Mutations in a minibinder against a cyclic phosphodiesterase-like protein

The target is a cyclic phosphodiesterase-like protein from Candidatus Woesebacteria.

Target sequence: MEKAYSLWITPNGEAKATLDSSVKDLSAKFHGPTFEPHMTLLGPIYGEIDEIVAKAGLLAKQIKPFQVSLGQIDFSTTYFQCVFVRVQTGTSLLTARSFAQKTFNDTTVFMPHISLYYGNDDIGQRKNIAKSINLPRLEFLADKIIVTPATQNPQEWEHLAEIPLGA

Starting binder sequence: SEFKEKYESLTDEEKEAFKIVALKNGLVDNPASADYMLKNSSPDDIQFDLKRFYNDEQLEIIEKKFEEYLKQ

Predicted structure:
């Protein structure tokens, strides 16, 4: 199978510290993995890593740093969209997503989120986990694109590139 | 409501095809898990997810891709 990669926007500062703590607490309580909090801007992207990093560089030049605001806690039925906080869809975020889609010829639909817990829990338990989470309204300045492997094991999600937004 | 009515009119085979299209085009951030989710997610669960998260414009994109898939 051809290797796949993801482009991430990552929290920083106080938002990162809060989200890191939430992921660790939920992992300890409900027995899911720990992982780095992130919003996937675009993925999966198939191809050669050097070409993907070069295209991500061109993409990053088109995007000025922008504010990311988090919204409500929610849940879904899949493993990697299990319990998460939604990312509010402002003009800057949607523009960044659109540029990413054009750069990589992507046509998928966008549901921006930052996962807090991964698992195969049933819907009832996912609702219980979501209700247990008390996050303040978080925001941070998106200032870089991170390129990562798109694998099943979060322990493999190393930063293959960190590319500053803007010029 | 209209999206839900369309979905409920599908045959079981069509619902399985709809699941495949929806997962490939909106619900998978990580392709390594796509086979797992295809095997372990029901079409009804996927329809439930789509209704919760996507607006009419996004759902139309999925529906168009589904119709194209069925023509193959």
């Amino acid at each position: 199978m051809e290797k796949a990669y993801s482009l991430w926007i990552t929290p920083n500062g106080e938002a990162k510290a809060t989200l890191d703590s939430s992921v660790k607490d939920l992992s300890a309580k409900f027995h899911g993995p720990t992982f780095e909090p992130h919003m996937t801007l675009l993925g999966p992207i198939y191809g050669e890593i050097d070409e993907i990093v070069a295209k991500a560089g061109l993409l990053a030049k088109q995007i000025k740093p922008f504010q990311v605001s988090l919204g409500q806690i929610d849940f879904s039925t899949t493993y990697f969209q299990c319990v998460f906080v939604r990312v509010q869809t402002g003009t800057s975020l949607l523009t960044a997503r659109s540029f990413a889609q054009k750069t990589f010829n992507d046509t998928t639909v966008f549901m921006p989120h930052i996962s807090l817990y991964y698992g195969n829990d049933d819907i009832g338990q996912r609702k219980n986990i979501a209700k247990s989470i008390n996050l303040p309204r978080l925001e941070f300045l998106a200032d870089k694109i991170i390129v990562t492997p798109a694998t099943q094991n979060p322990q493999e999600w190393e930063h293959l590139a960190e590319i500053p937004l803007g010029a | 409501s209209e999206f839900k009515e369309k979905y409920e009119s599908l045959t079981d085979e069509e619902k399985e095809a709809f699941k495949i299209v929806a997962l490939k085009n909106g619900l998978v951030d990580n392709p390594a898990s796509a086979d797992y989710m295809l095997k372990n997610s029901s079409p009804d669960d996927i329809q439930f997810d789509l209704k919760r998260f996507y607006n009419d414009e996004q759902l139309e994109i999925i529906e168009k891709k589904f119709e194209e898939y069925l023509k193959q």

All structures and outcomes described here are computed predictions, and none has been checked by experiment.

The first variant carries I62->E and is predicted to bind far less well than the starting design, the initial incumbent. Binder I62, in helix 5, rests against V109 in a target loop. With glutamate there, the binder cannot be placed reliably on the target. A likely reason is that valine offers a nonpolar surface that suits isoleucine but cannot compensate a carboxylate for lost water.

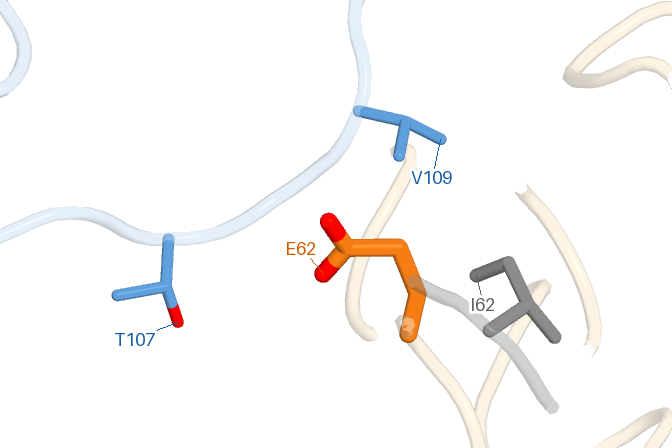
I62->E near target T107 and V109, with the variant overlaid on the earlier pose; in all close-ups the old side chain is gray, the new one orange and target residues blue. Dashes in these pictures mark polar contacts in a single prediction; the discussion ignores those that don't recur across predictions.

With V28->N + D49->Y, predicted binding worsens sharply, and no dependable binding mode emerges. Binder V28, in a loop, only grazes target G43 and P44, whereas D49 in helix 4 hydrogen-bonds to target S76 and T77, including the T77 backbone. A bulky tyrosine probably cannot reproduce those short polar links, although the two mutations are not separated.

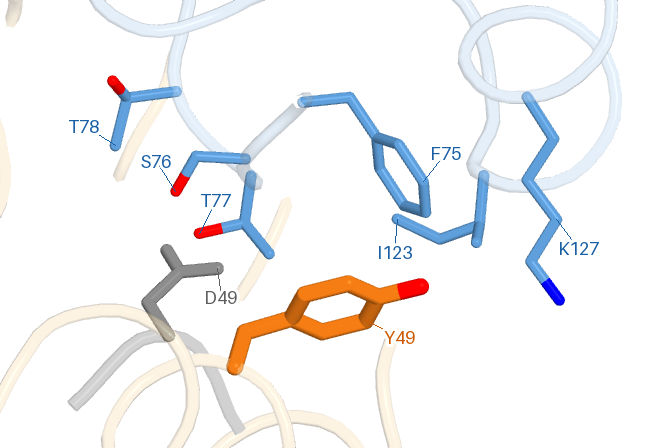
D49->Y with target F75, S76, T77 and T78.

V21->I + Y54->L weakens modelled binding. Binder position 21, in helix 2, makes no persistent target contact with either side chain. Binder Y54, in the loop after helix 4, lies against target V109 and M111, and leucine retains only V109. Its shorter reach may account for the decline, but an effect of I21 within the binder cannot be excluded.

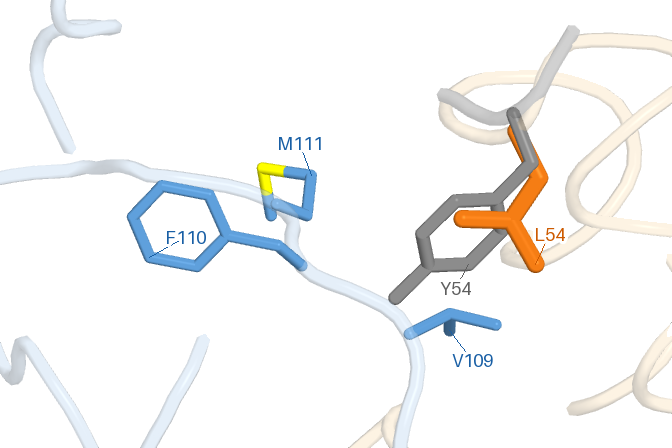
Y54->L with target V109, F110 and M111.

For K65->E, the predicted effect on binding is strongly unfavorable. Binder K65, in helix 5, hydrogen-bonds to both the side chain and the backbone of target T107. Glutamate is shorter and oppositely charged, and it cannot donate a hydrogen bond to a backbone carbonyl. This may be why the variant has no well-defined position on the target.

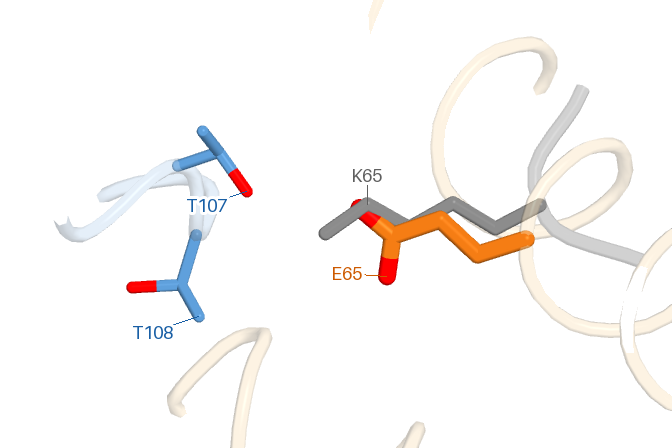
K65->E with target T107 and T108.

The binder carrying D29->L + Q58->W is expected to fall far short of the incumbent, and its placement is uncertain. Binder loop residue D29 lies in marginal contact with target S6, T40, G43, P44, Q81 and H113, a largely polar setting for a leucine. Binder Q58, in helix 5, leans on target V109 and hydrogen-bonds to the F110 backbone, an arrangement a large indole is unlikely to preserve. Either mutation could be responsible.

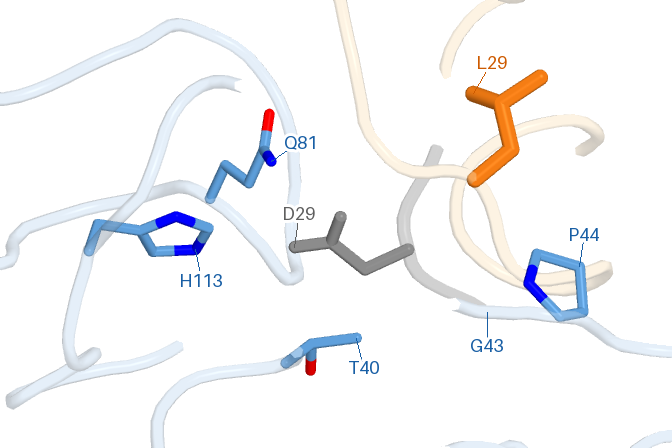
D29->L with target T40, G43, P44, Q81 and H113.

When the mutation is M37->E, computed binding improves. Binder M37, in helix 3, sits against target T78. Glutamate keeps that contact and adds a hydrogen bond to the backbone of target Y79. The gain plausibly comes from a side chain of similar reach whose tip can accept a bond from a backbone amide in this loop. The variant becomes the incumbent, and E37 is carried forward.

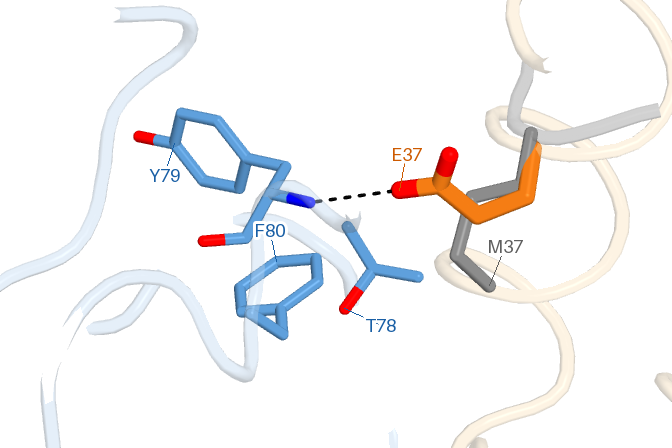
M37->E with target T78, Y79 and F80.

D49->E + R52->H greatly weakens predicted binding, leaving the complex without a settled arrangement. Both binder residues lie in helix 4. D49 fits against target S76 and T77 and hydrogen-bonds to T77. R52 forms a salt bridge with target D74, contacts F75 and bonds to its backbone, and uses its own backbone to bond to target R86. Glutamate may overshoot the site that aspartate fits, while histidine, short and mostly neutral, is a poor partner for D74. Their separate effects are unknown.

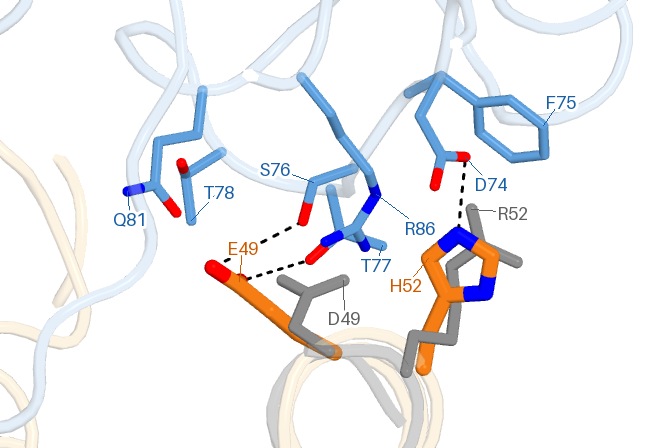
D49->E + R52->H with target D74, F75, S76, T77 and R86.

For I46->V, the modelled effect is strongly unfavorable. Binder I46, in helix 4, merely brushes target T78, and valine brushes T77 instead. These faint contacts do not explain so large a decline.

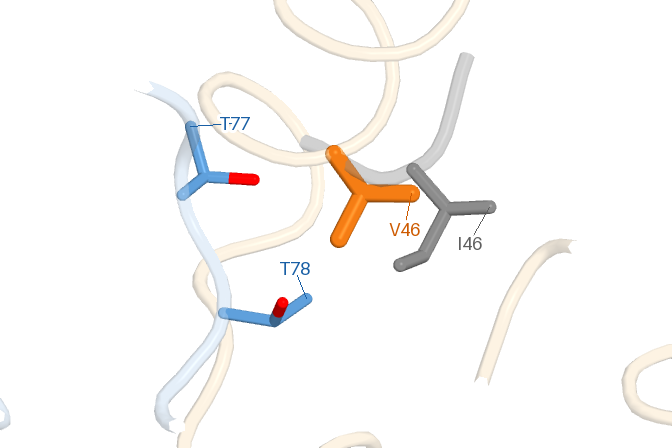
I46->V with target T77 and T78.

The variant with E37->Q + I62->E is predicted to underperform the incumbent by a wide margin, and no trustworthy complex is obtained. The mutations alter the binder carboxylate that bonds to the target Y79 backbone and the isoleucine that covers target V109. Because I62->E alone had the same result in the starting design, this variant says little about glutamine at position 37.

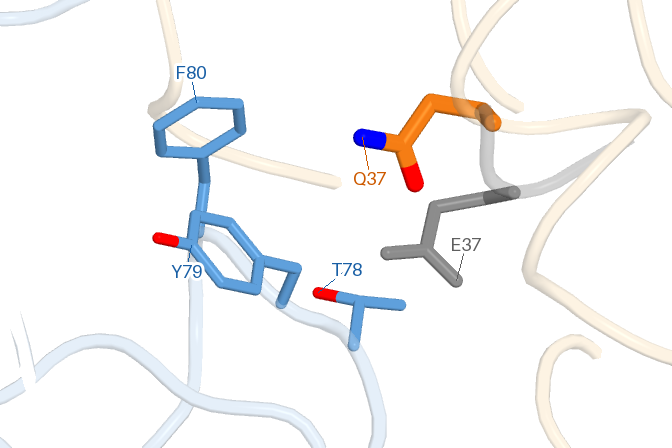
E37->Q with target T78, Y79 and F80.

With P31->Y, expected binding drops steeply. Binder P31, at the start of helix 3, nestles against target A4, P44, Y46 and A150. Tyrosine makes only glancing contact with P44 and A150, and the hydrogen bond from the binder L27 backbone to target Q81 also disappears. The ring is probably too large for the site and displaces this part of the binder.

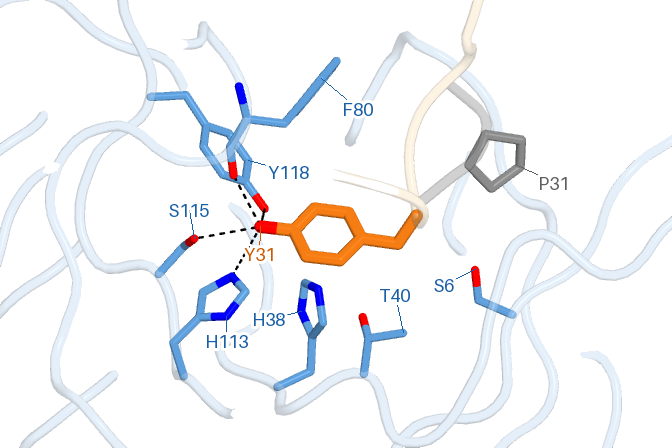
P31->Y with target S6, H38, T40, F80, H113 and Y118, the earlier binder being overlaid on the new pose.

I61->D weakens computed binding. Binder position 61, in helix 5, contacts target V109 as either isoleucine or aspartate, while binder P31 loses its contact with target A150 in the variant. As at position 62, a carboxylate seems a poor match for the valine even when the contact persists. Aspartate is also generally less favorable within a helix.

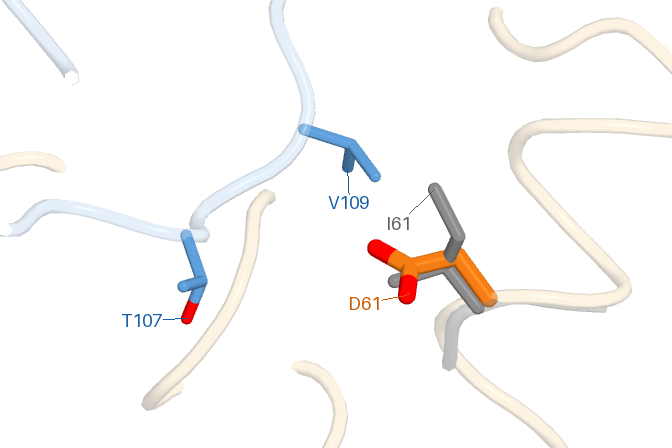
I61->D with target T107 and V109.

For E2->K + P31->S, the predicted effect is favorable. Binder position 2, in helix 1, has no lasting target contact before or after. Serine at binder position 31 keeps target P44 and Y46 but gives up A4 and A150. Elsewhere, binder E37 gains a hydrogen bond to the target F80 backbone, and binder N30 loses one to the T151 backbone. A small, less constrained residue may let helix 3 settle differently, but neither mutation is tested alone, so the credit is shared. Both are carried forward with E37 in the new incumbent.

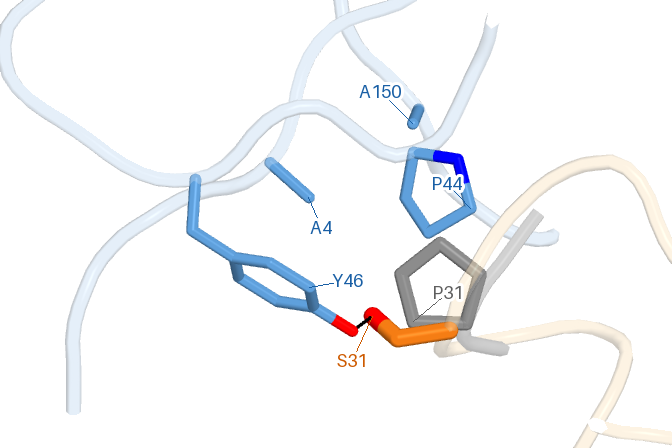
P31->S with target A4, P44, Y46 and A150.

The binder carrying N30->D is modelled to bind about as well as the incumbent. Binder loop residue N30 rests on target A150, while aspartate makes only light contact with A150 and with target S6, W8, H38, T40, Y118 and W157. The similar outcome suggests that close contact between this residue and A150 is dispensable. The incumbent keeps N30.

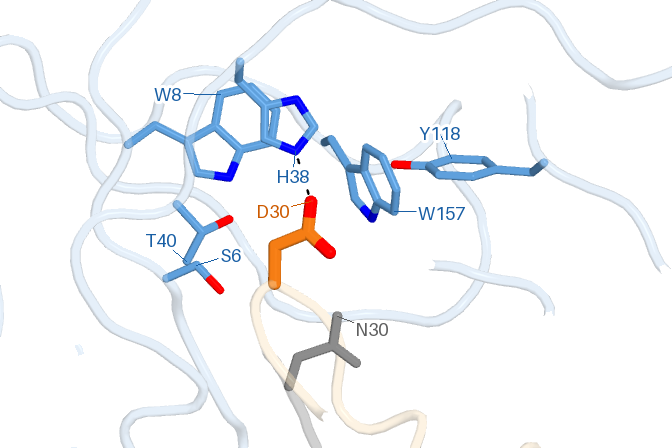
N30->D with target S6, W8, H38, T40, Y118 and W157, the earlier binder being overlaid on the new pose.

Under G26->A + D29->R, predicted binding deteriorates badly and the binder's position becomes unreliable. In the loop after helix 2, binder G26 skims target V109, and D29 now lies against T40 on a target strand. Alanine may restrict a backbone turn that glycine allows, and arginine brings both bulk and a reversed charge. The result cannot be assigned to either, though neither variant that replaces D29 fares well.

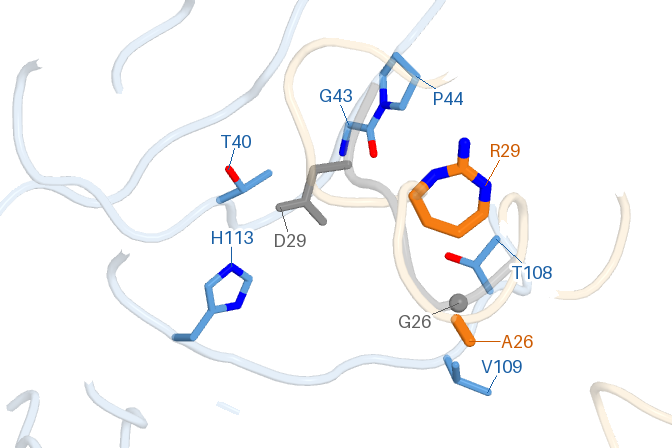
G26->A + D29->R with target T40, G43, P44, T108, V109 and H113.

E37->M + Y54->K is computed to weaken binding severely, with no credible placement. Binder E37 contacts target T78 and Y79 and bonds to the backbones of Y79 and F80, bonds that methionine is ill suited to make. Lysine puts a charge where binder Y54 covers the nonpolar target residues V109 and M111. The starting design had a defined pose with M37, which points toward K54, although both mutations may contribute.

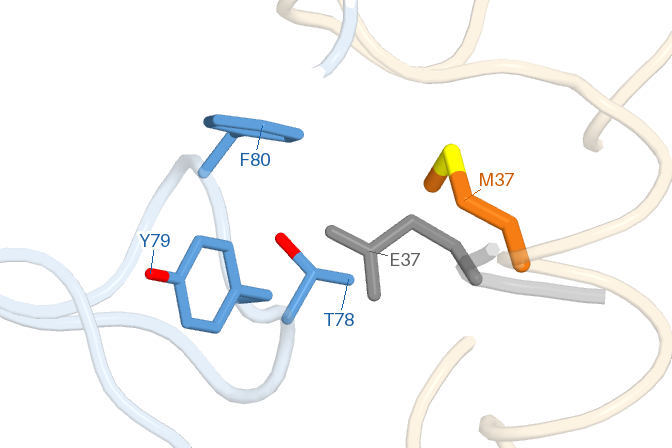
E37->M with target T78, Y79 and F80.

For S31->P + Y54->K, the expected effect is strongly unfavorable, and the binding mode is indeterminate. Binder S31, which contacts target P44 and Y46, reverts to a proline that earlier incumbents accommodated. The mutation shared with the preceding variant is Y54->K, so loss of the aromatic cover over target V109 and M111 is the likelier cause, though it is not isolated.

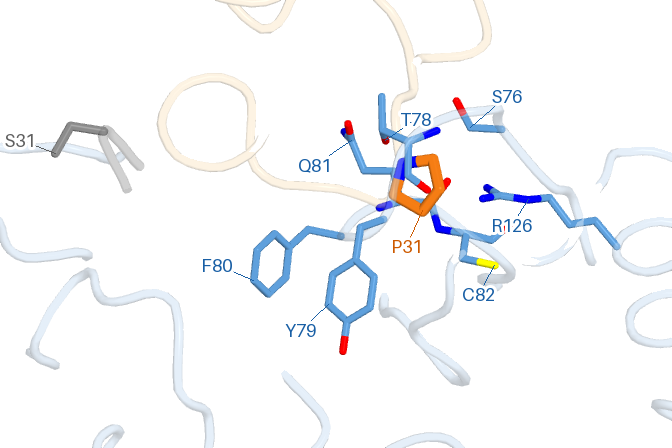
S31->P with target S76, T78, Y79, F80 and Q81, the variant being overlaid on the earlier pose.

The variant with F53->L roughly matches the incumbent in predicted binding. Binder F53, at the end of helix 4, lies against target S76, F84, R86 and M111. Leucine keeps F84 and M111, and its backbone hydrogen-bonds to R86, while binder D49 loses its bond to target S76. Hydrophobic contact with F84 and M111 thus appears to matter more than aromaticity. The incumbent retains F53.

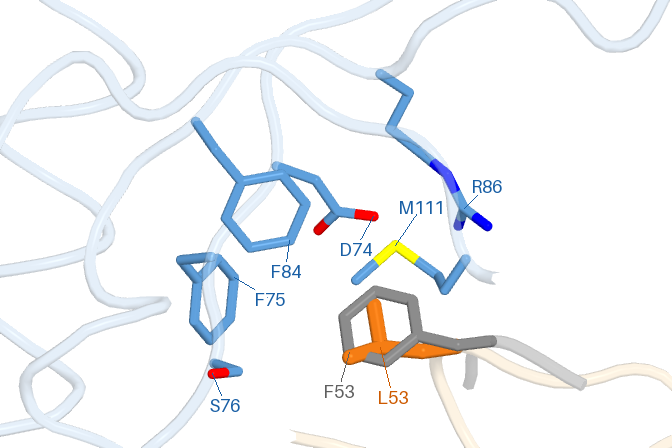
F53->L with target D74, F75, S76, F84, R86 and M111.

With Y54->G, modelled binding worsens greatly. Glycine makes no sustained contact where binder Y54 covered target V109 and M111. Binder N30 and K65 also lose their close fit against target A150 and T107, respectively. This single mutation isolates position 54 and, together with the leucine and lysine variants, suggests that the large ring both covers a nonpolar patch and steadies the wider interface.

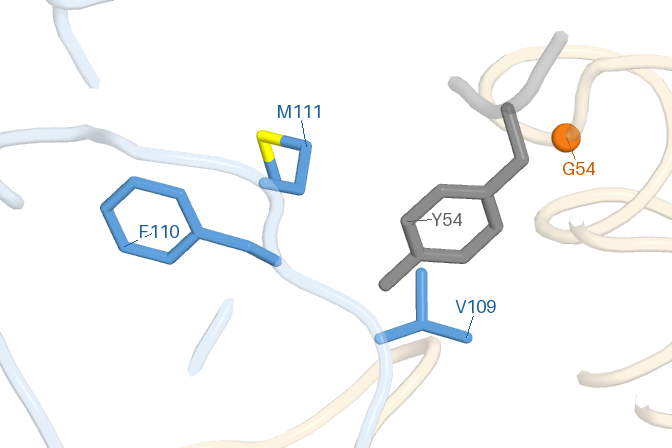
Y54->G with target V109, F110 and M111.

N25->L + I46->N is predicted to weaken binding drastically, and the complex cannot be modelled with confidence. Binder N25, in helix 2, forms a backbone-to-backbone hydrogen bond with target V109, which leucine could in principle keep. Binder I46 has only slight contact with target T77 and T78. The contacts offer no clear explanation. Since valine at position 46 also fared poorly, the isoleucine may support the binder's own fold.

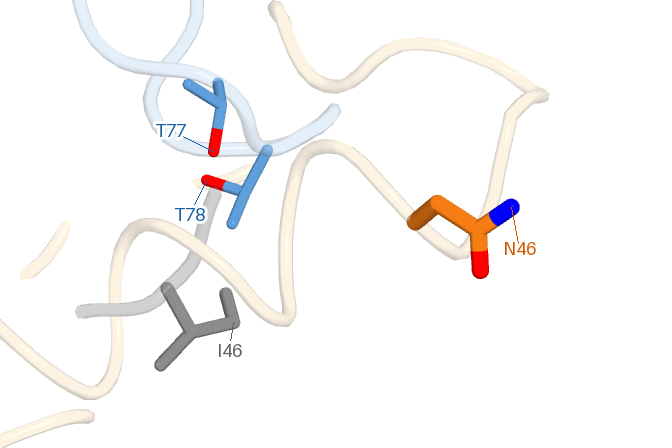
I46->N with target T77 and T78, the variant being overlaid on the earlier pose.

The best design overall carries E2->K + P31->S + M37->E. It is predicted to bind far better than the starting design, and its interface is modelled with confidence.

Final binder sequence: SKFKEKYESLTDEEKEAFKIVALKNGLVDNSASADYELKNSSPDDIQFDLKRFYNDEQLEIIEKKFEEYLKQ

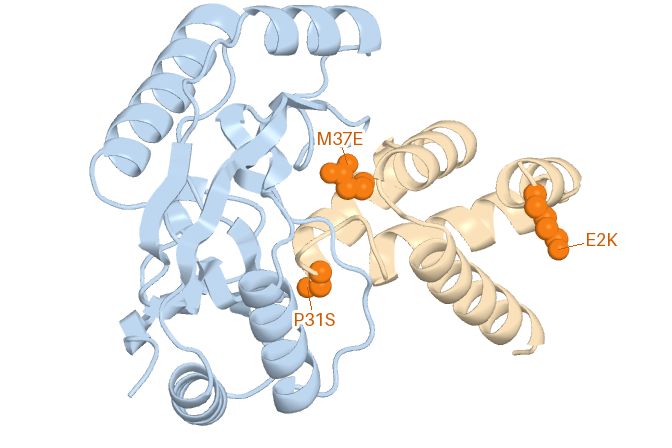
The final complex, with the target pale blue, the binder pale orange and side chains that differ from the start shown as orange spheres.

The predictions favor a binder that covers the target's nonpolar patch at V109, M111 and F84. On the binder, this means a large aromatic residue at position 54, isoleucines at 61 and 62, and a hydrophobic residue at 53, where phenylalanine and leucine serve about equally. The patch is bordered by hydrogen bonds from binder K65 to target T107, from Q58 to the F110 backbone and from the N25 backbone to V109. Of these, only K65 is tested alone, and lysine is strongly preferred to glutamate.

Along the target segment from D74 to F80, the predictions favor polar partners. Binder E37 bonds to the backbones of target Y79 and F80, and its introduction is the one improvement traced to a single mutation. Binder D49, at target S76 and T77, and R52, at target D74, appear worth keeping, although they were changed only in double mutants. Binder position 31, facing target P44 and Y46, suits a small side chain, with serine favored in combination with K2, while position 30 accepts asparagine or aspartate.

The changes to avoid, according to the predictions, are acidic residues at binder positions 61, 62 and 65, a bulky ring at 31, and a smaller or charged residue at 54. Replacing binder I46 is also disfavored despite its slight contact with the target, as, less certainly, is altering the loop from G26 to D29.